# Mutating a nanobody against a DinI family protein

The target was a DinI family protein from Pasteurellaceae.

Target sequence: MMQQSIDLALLKPQSIKEPQFLKAIAIVEEKLKQEYPNAIVRVRQSPSMSGLSVFGFGKNGRKEIEFFLENLFNDSYLFDEY

Starting nanobody, numbered sequentially rather than by an antibody scheme: QVQLQESGGGLVQAGGSLRLSCAASGNPISRYEVGWYRQAPGKEREFVAAINSRGETNYADSVKGRFTISRDNAKNTVYLQMNSLKPEDTAVYYCASGFNLYWGQGTQVTVSS

Computed backbone of the complex, before any changes:
């Protein structure tokens, strides 16, 4: 059986300060680990490009993970700038 | 799922103007920063302009005074007005939103001298 993995790299939006962004992506990482407990999950800041790499979930796995992330971001006071 | 579509690119002479649009479908993007980025062949993608949910704007130094970003939340669309275009503005222009998870496929802007 293949090991499941999720690697999400995000370019910080211009309007969010870096400490707040790092806190937000740490929460995203914890939420992904809770939803996918058998996966190796890494969420990190990228300096130049966003990217999502998904392995071991089958043909629809990437889309399901994108949908989960979309719902998380839509529920997300954690991404608002204050 | 949010999908972003850029439009308004084309060929224009130096000194001319273009207006790019970034239309979102699916969920609204009014809560998010929308950013414009550009990439010329063989070069790294670079930041151009951004507008946040409160309407505050940021611009790269190379475009300040020439480009204006704006948003129309009723149409779920963001615009980039590009004036006084120069050959170095030639690139594929991308919009991004949703905490930069969502990116459009890009629109080509070519500025001839």
């Amino acid at each position: 059986m293949m090991q499941q993995s999720i690697d999400l790299a995000l370019l910080k939006p211009q309007s969010i300060k870096e400490p707040q962004f790092l806190k937000a992506i740490a929460i995203v990482e914890e939420k992904l680990k809770q939803e996918y407990p058998n996966a190796i999950v890494r969420v990190r800041q990228s300096p130049s490009m966003s990217g999502l790499s998904v392995f071991g979930f089958g043909k629809n796995g990437r889309k399901e993970i994108e949908f989960f992330l979309e719902n998380l971001f839509n529920d997300s006071y954690l991404f608002d700038e204050y | 799922q949010v999908q972003l579509q850029e439009s308004g690119g084309g060929l224009v002479q130096a000194g001319g103007s273009l207006r790019l649009s970034c239309a979102a479908s699916g969920n609204p993007i009014s809560r998010y920063e929308v950013g414009w980025y550009r990439q010329a062949p063989g070069k790294e993608r670079e930041f151009v302009a951004a507008i946040n949910s409160r309407g505050e704007t940021n611009y790269a130094d190379s475009v300040k005074g020439r480009f204006t970003i704006s948003r129309d939340n009723a149409k779920n669309t963001v615009y980039l007005q590009m004036n006084s275009l120069k050959p170095e503005d030639t690139a594929v222009y991308y919009c991004a939103s949703g905490f930069n998870l969502y990116w459009g496929q890009g629109t080509q802007v070519t500025v001839s001298s």

All structures and binding outcomes here are computational predictions, and none was measured.

## N27K and E33N

In the binder's CDR1, N27 hydrogen-bonded to target E70, while E33 lay against target P13 and Q14 and hydrogen-bonded to S15 and the Q14–S15 backbone. The candidate ranked far worse than the start, with no reliable binding pose. The shorter, neutral asparagine may have served that loop poorly, though N27K could also have been responsible.

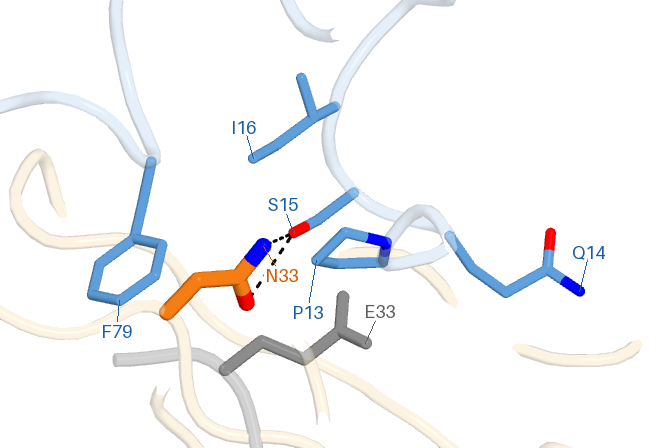
E33N beside target P13, Q14 and S15, with the old side chain gray, the new one orange and target residues blue. Throughout, dashed lines are the polar contacts of just the one model drawn; a bond that most other predictions lack is treated as absent in the text.

## E33P and G98A

This candidate replaced E33, with its bonds to the target loop, and CDR3 G98, which grazed target F73. Binding was predicted to weaken greatly, and the complex could not be modelled with confidence. Proline cannot reproduce glutamate's side-chain hydrogen bonds, a plausible but unisolated cause.

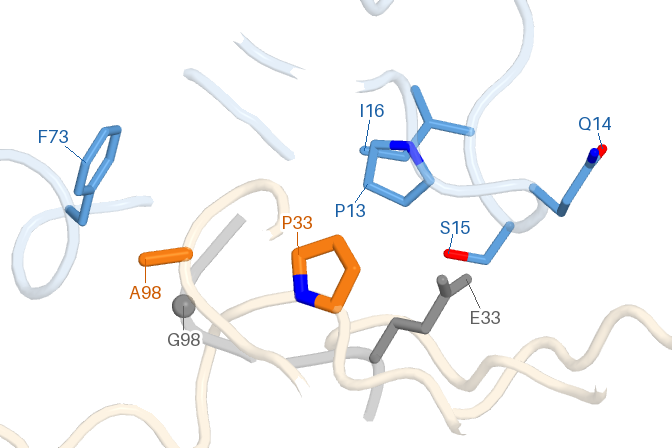
E33P and G98A with target P13, Q14, S15 and F73.

## F99I

CDR3 F99 sat in a hydrophobic patch formed by target L10, P13, I16, F21, F73 and F79. Isoleucine ranked better, and this candidate became the best design so far.

I99 touched only P13, F73 and F79. Elsewhere, binder S53 gained a hydrogen bond to target E81 and binder N100 settled against target L11, while binder L101 left target L69. A smaller hydrophobic side chain may have let the surrounding loops seat more comfortably.

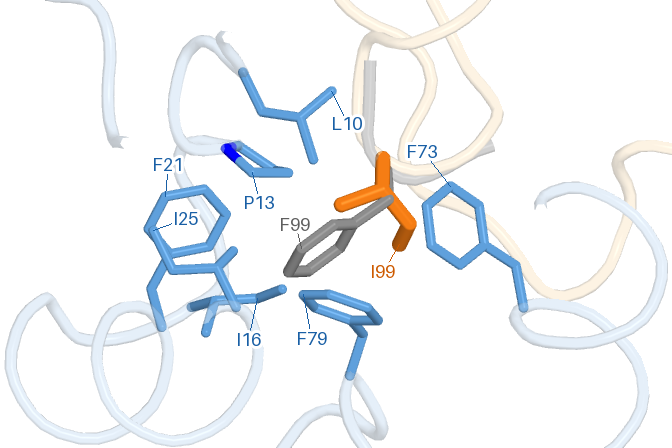
F99I among target L10, P13, I16, F21, F73 and F79.

## R31Y and R54Y

CDR1 R31 formed a salt bridge with target D80 and hydrogen-bonded to the backbone of N74 and S76. CDR2 R54 bonded to the backbone of target E81. The double mutation ranked far below the best design so far and yielded no dependable pose. Removing positive charges beside an acidic loop probably hurt, although their separate roles were unresolved.

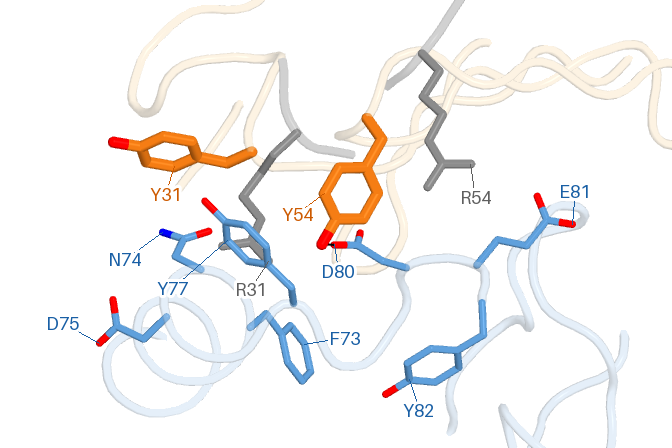
R31Y and R54Y near target N74, Y77, D80 and E81.

## S53N and I99V

CDR2 S53 hydrogen-bonded to target E81, and I99 rested on target P13, F73 and F79. Together, the mutations were predicted to strengthen binding, and both were carried forward.

V99 kept the same partners, while N53 made no lasting contact. Target E81 instead gained a hydrogen bond from binder N52 and a salt bridge with binder R54, though it also came near the like-charged binder E56. This rearrangement may have helped, but neither mutation could be credited alone.

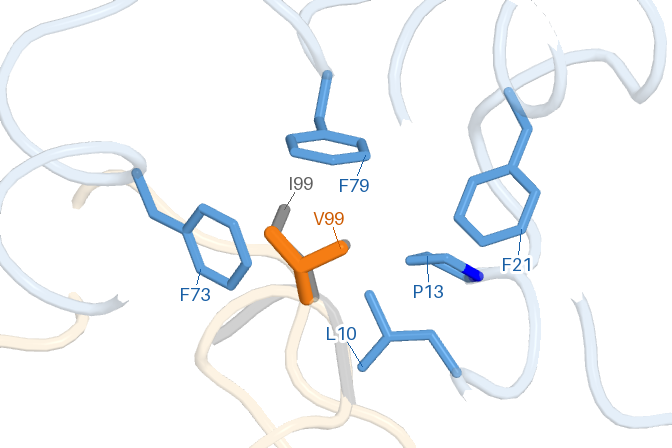
I99V with target P13, F73 and F79.

## V99F and Y102M

V99 contacted target P13, F73 and F79, and CDR3 Y102 hydrogen-bonded to target E70. The candidate ranked worse than the best design so far.

F99 reached further across the patch, to L10, I16, F21 and A24, and M102 lay against E70 without a hydrogen bond. Binder N52 lost its bond to target E81, and N100 its packing against target L11. As with the starting phenylalanine, broader contact did not mean a better rank, though Y102M may have shared the blame.

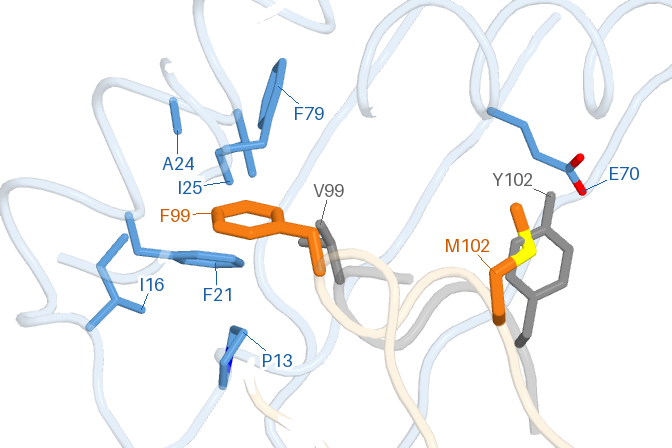
V99F and Y102M with target P13, I16, F21, A24, E70 and F79.

## Y102P

Here Y102, with its hydrogen bond to target E70, was replaced alone. Predicted binding weakened sharply, and no trustworthy pose emerged. Proline lacks the hydroxyl and restricts the backbone, so it may have distorted the end of CDR3.

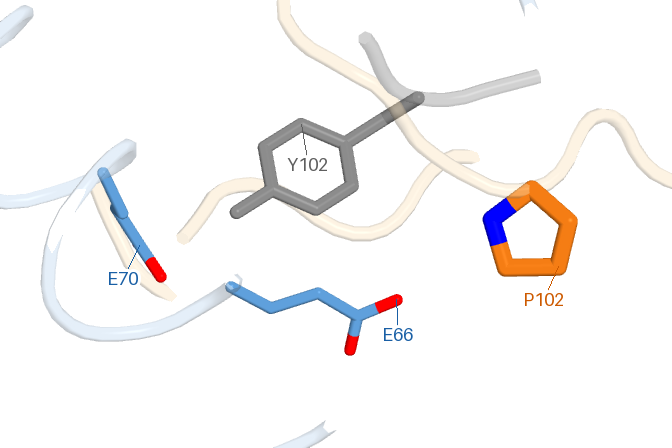
Y102P laid onto the earlier design's pose, near target E66 and E70.

## G98L and V99I

G98 only brushed target F73, while V99 lay on P13, F73 and F79. This pair ranked better and became the best design so far, with S53N retained.

L98 lightly touched target E70 and F73, and I99 kept valine's partners. Binder V2 gained a backbone hydrogen bond to target E70, binder Y32 bonded to the F73 backbone, and L101 returned to target L69. Target E81 lost both its bond to binder N52 and its unfavorable closeness to binder E56. The added bulk may have improved how the binder sat against the target helix.

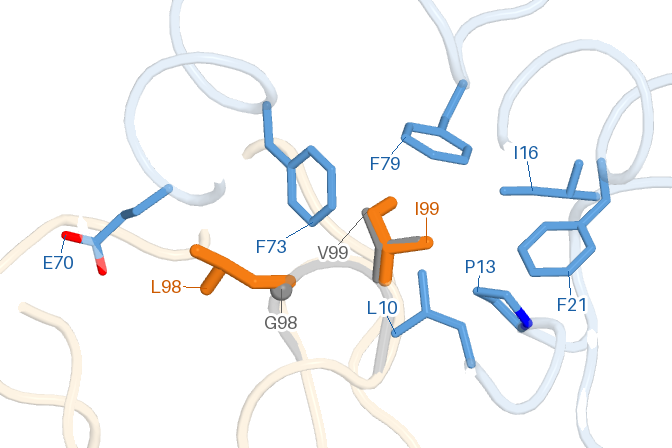
G98L and V99I with target P13, E70, F73 and F79.

## N53S

N53 had no persistent contact with the target. Restoring serine left the ranking about the same, so N53 stayed. S53 made no lasting contact either, suggesting that the choice mattered little in this design.

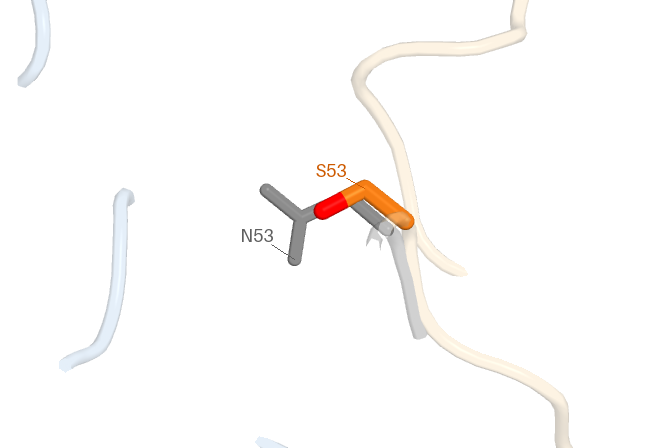
N53S, with no target residue close enough to be drawn.

## R54Y and Y102R

R54 now only skimmed target E81, and Y102 lay against target E70. The candidate ranked far worse.

Y54 hydrogen-bonded to the E81 backbone and R102 formed salt bridges with target E66 and E70, but binder Y32 lost its packing against target F73. The new polar contacts may not have repaid that loss, since exposed salt bridges compete with water and often contribute little.

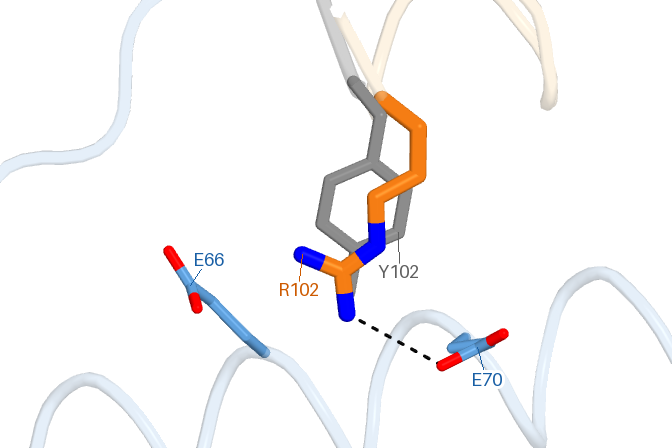
Y102R beside target E66 and E70.

## E56S

CDR2 E56 made no steady contact with the target. Serine was predicted to weaken binding substantially.

S56 also stayed clear, while binder L98 pressed against target F73 and binder Y32 came off it. An indirect effect on loop arrangement was possible, but the contacts at position 56 did not explain the result.

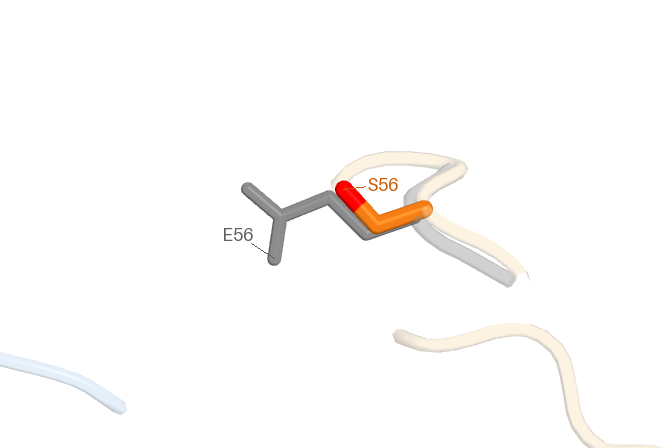
E56S, with no target residue near enough to be shown.

## L101I

CDR3 L101 nestled against L69 and F73 on the target helix. Its isomer ranked far worse.

I101 contacted target L52 instead. Binder I99 lost target P13 and F79, L98 moved onto F79, and binder Y32 lost a hydrogen bond to target N74. Isoleucine branches closer to the backbone, and that shape probably pushed CDR3 out of register.

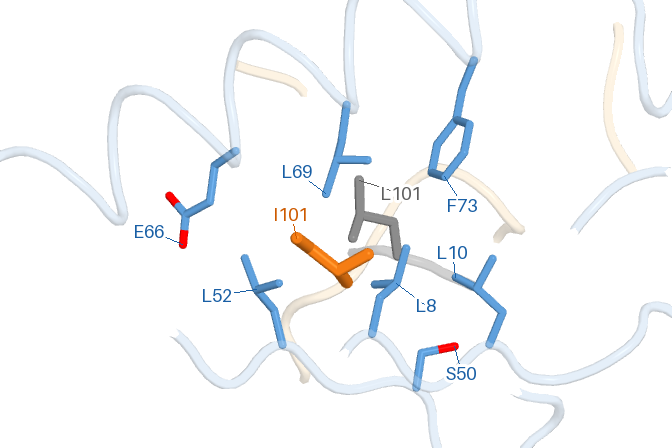
L101I among target L52, L69 and F73.

## E33L and L98Y

E33 held the target's P13–S15 loop, and L98 lightly touched target E70 and F73. The pair ranked far worse and gave no credible pose. Leucine could not supply glutamate's hydrogen bonds, and tyrosine may have crowded the helix. Either could have been the cause.

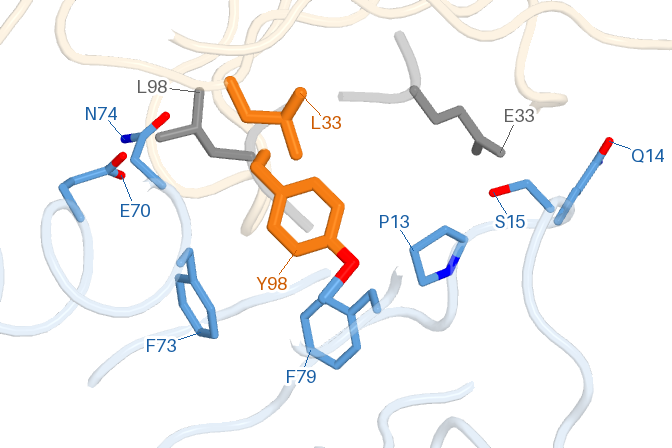
E33L and L98Y with target P13, Q14, S15, E70 and F73.

## A50S and I99V

Binder A50, in CDR2, lay against target Q14, and I99 against P13, F73 and F79. Predicted binding was essentially unchanged, and neither mutation was kept. Both new residues retained the same partners, suggesting that these conservative swaps were tolerated.

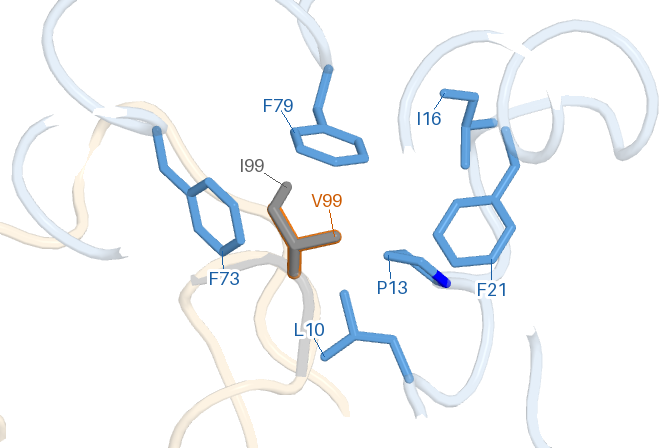
I99V beside target P13, F73 and F79.

## N58S

CDR2 N58 made only glancing contact with target Q14. The candidate ranked level with the best design so far and was not adopted. S58 touched Q14 just as lightly, so this edge position probably contributed little.

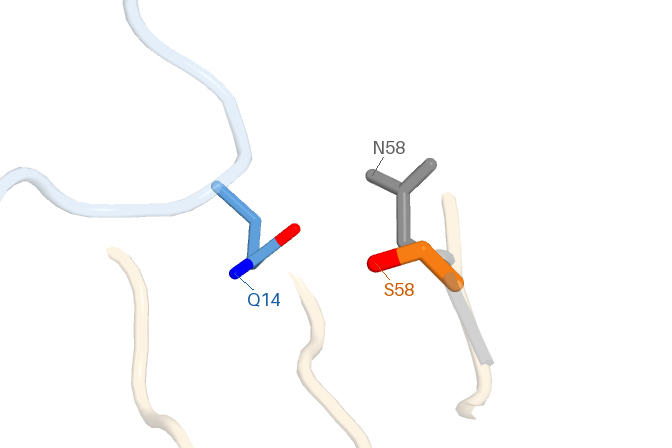
N58S next to target Q14.

## N100L

CDR3 N100 lay against target L11 and hydrogen-bonded to its backbone, while its own backbone bonded to target S50. Leucine was predicted to weaken binding severely.

L100 kept only a faint contact with target S50. Binder R31, Y32 and L101 also lost interactions with target S76, F73 and L69, respectively. The asparagine amide likely anchored CDR3 in a way that a similarly sized hydrocarbon could not.

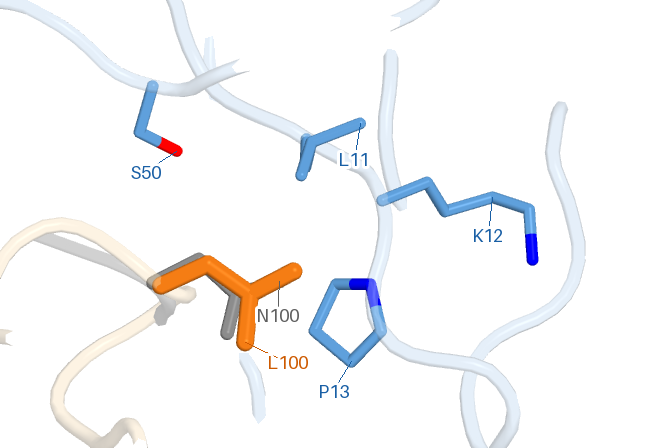
N100L with target L11 and S50.

## R31K

R31 bonded to the backbone of target N74 and S76, lay against Y77 and formed a salt bridge with D80. Lysine ranked worse.

K31 retained only the bond to N74. Positive charge alone seemed insufficient, probably because arginine's broad, flat guanidinium group could reach several partners at once.

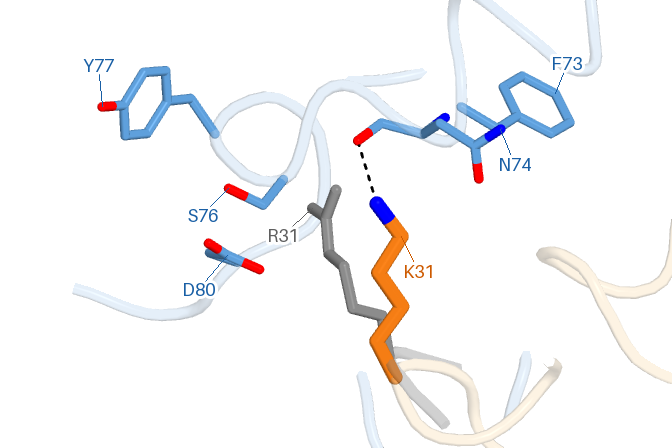
R31K with target N74, S76, Y77 and D80.

## R54A and L101I

R54 grazed target E81, and L101 rested on target L69 and F73. This candidate ranked far worse, and its pose shifted.

A54 made no stable contact, and I101 again moved to target L52. Binder I99 lost target P13 and F79, and N100 lost its bond to the L11 backbone. L101I had caused a similar drop alone, so it probably accounted for much of this one.

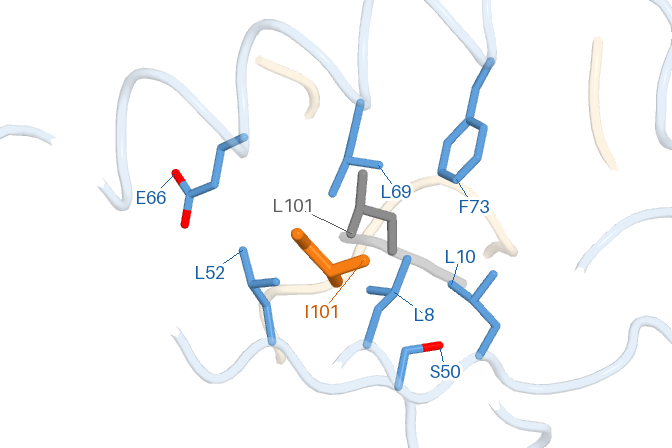
L101I with target L52, L69 and F73.

## The resulting design

The best design overall carried S53N, G98L and F99I. It ranked far better than the start, and its interface was predicted with confidence.

Final sequence: QVQLQESGGGLVQAGGSLRLSCAASGNPISRYEVGWYRQAPGKEREFVAAINNRGETNYADSVKGRFTISRDNAKNTVYLQMNSLKPEDTAVYYCASLINLYWGQGTQVTVSS

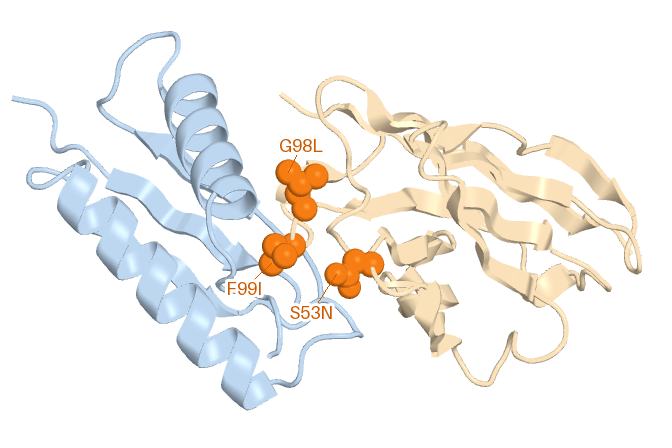
The whole final complex, with the target pale blue, the binder pale orange and side chains that differ from the start as orange spheres.

## What this target wants

The predictions favored a compact, branched hydrophobic residue at binder position 99, isoleucine or valine, against target P13, F73 and F79. They favored leucine at 101 against target L69 and F73, and leucine at 98 in the combination tested.

Around this core, they favored specific polar side chains: arginine at 31 for the target's N74–D80 stretch and asparagine at 100 for the L11 backbone. Glutamate at 33, facing target Q14 and S15, also appeared important, although it was never changed alone. The best design kept Y32 against target F73 and N74, and Y102 against target E70.

Binder positions 50, 53 and 58 tolerated serine, whereas 56 did not, despite lacking steady contact. The predictions argued against phenylalanine at 99, leucine at 100, isoleucine at 101, proline at 102 and lysine at 31, and against assuming that extra contacts or salt bridges improve a design.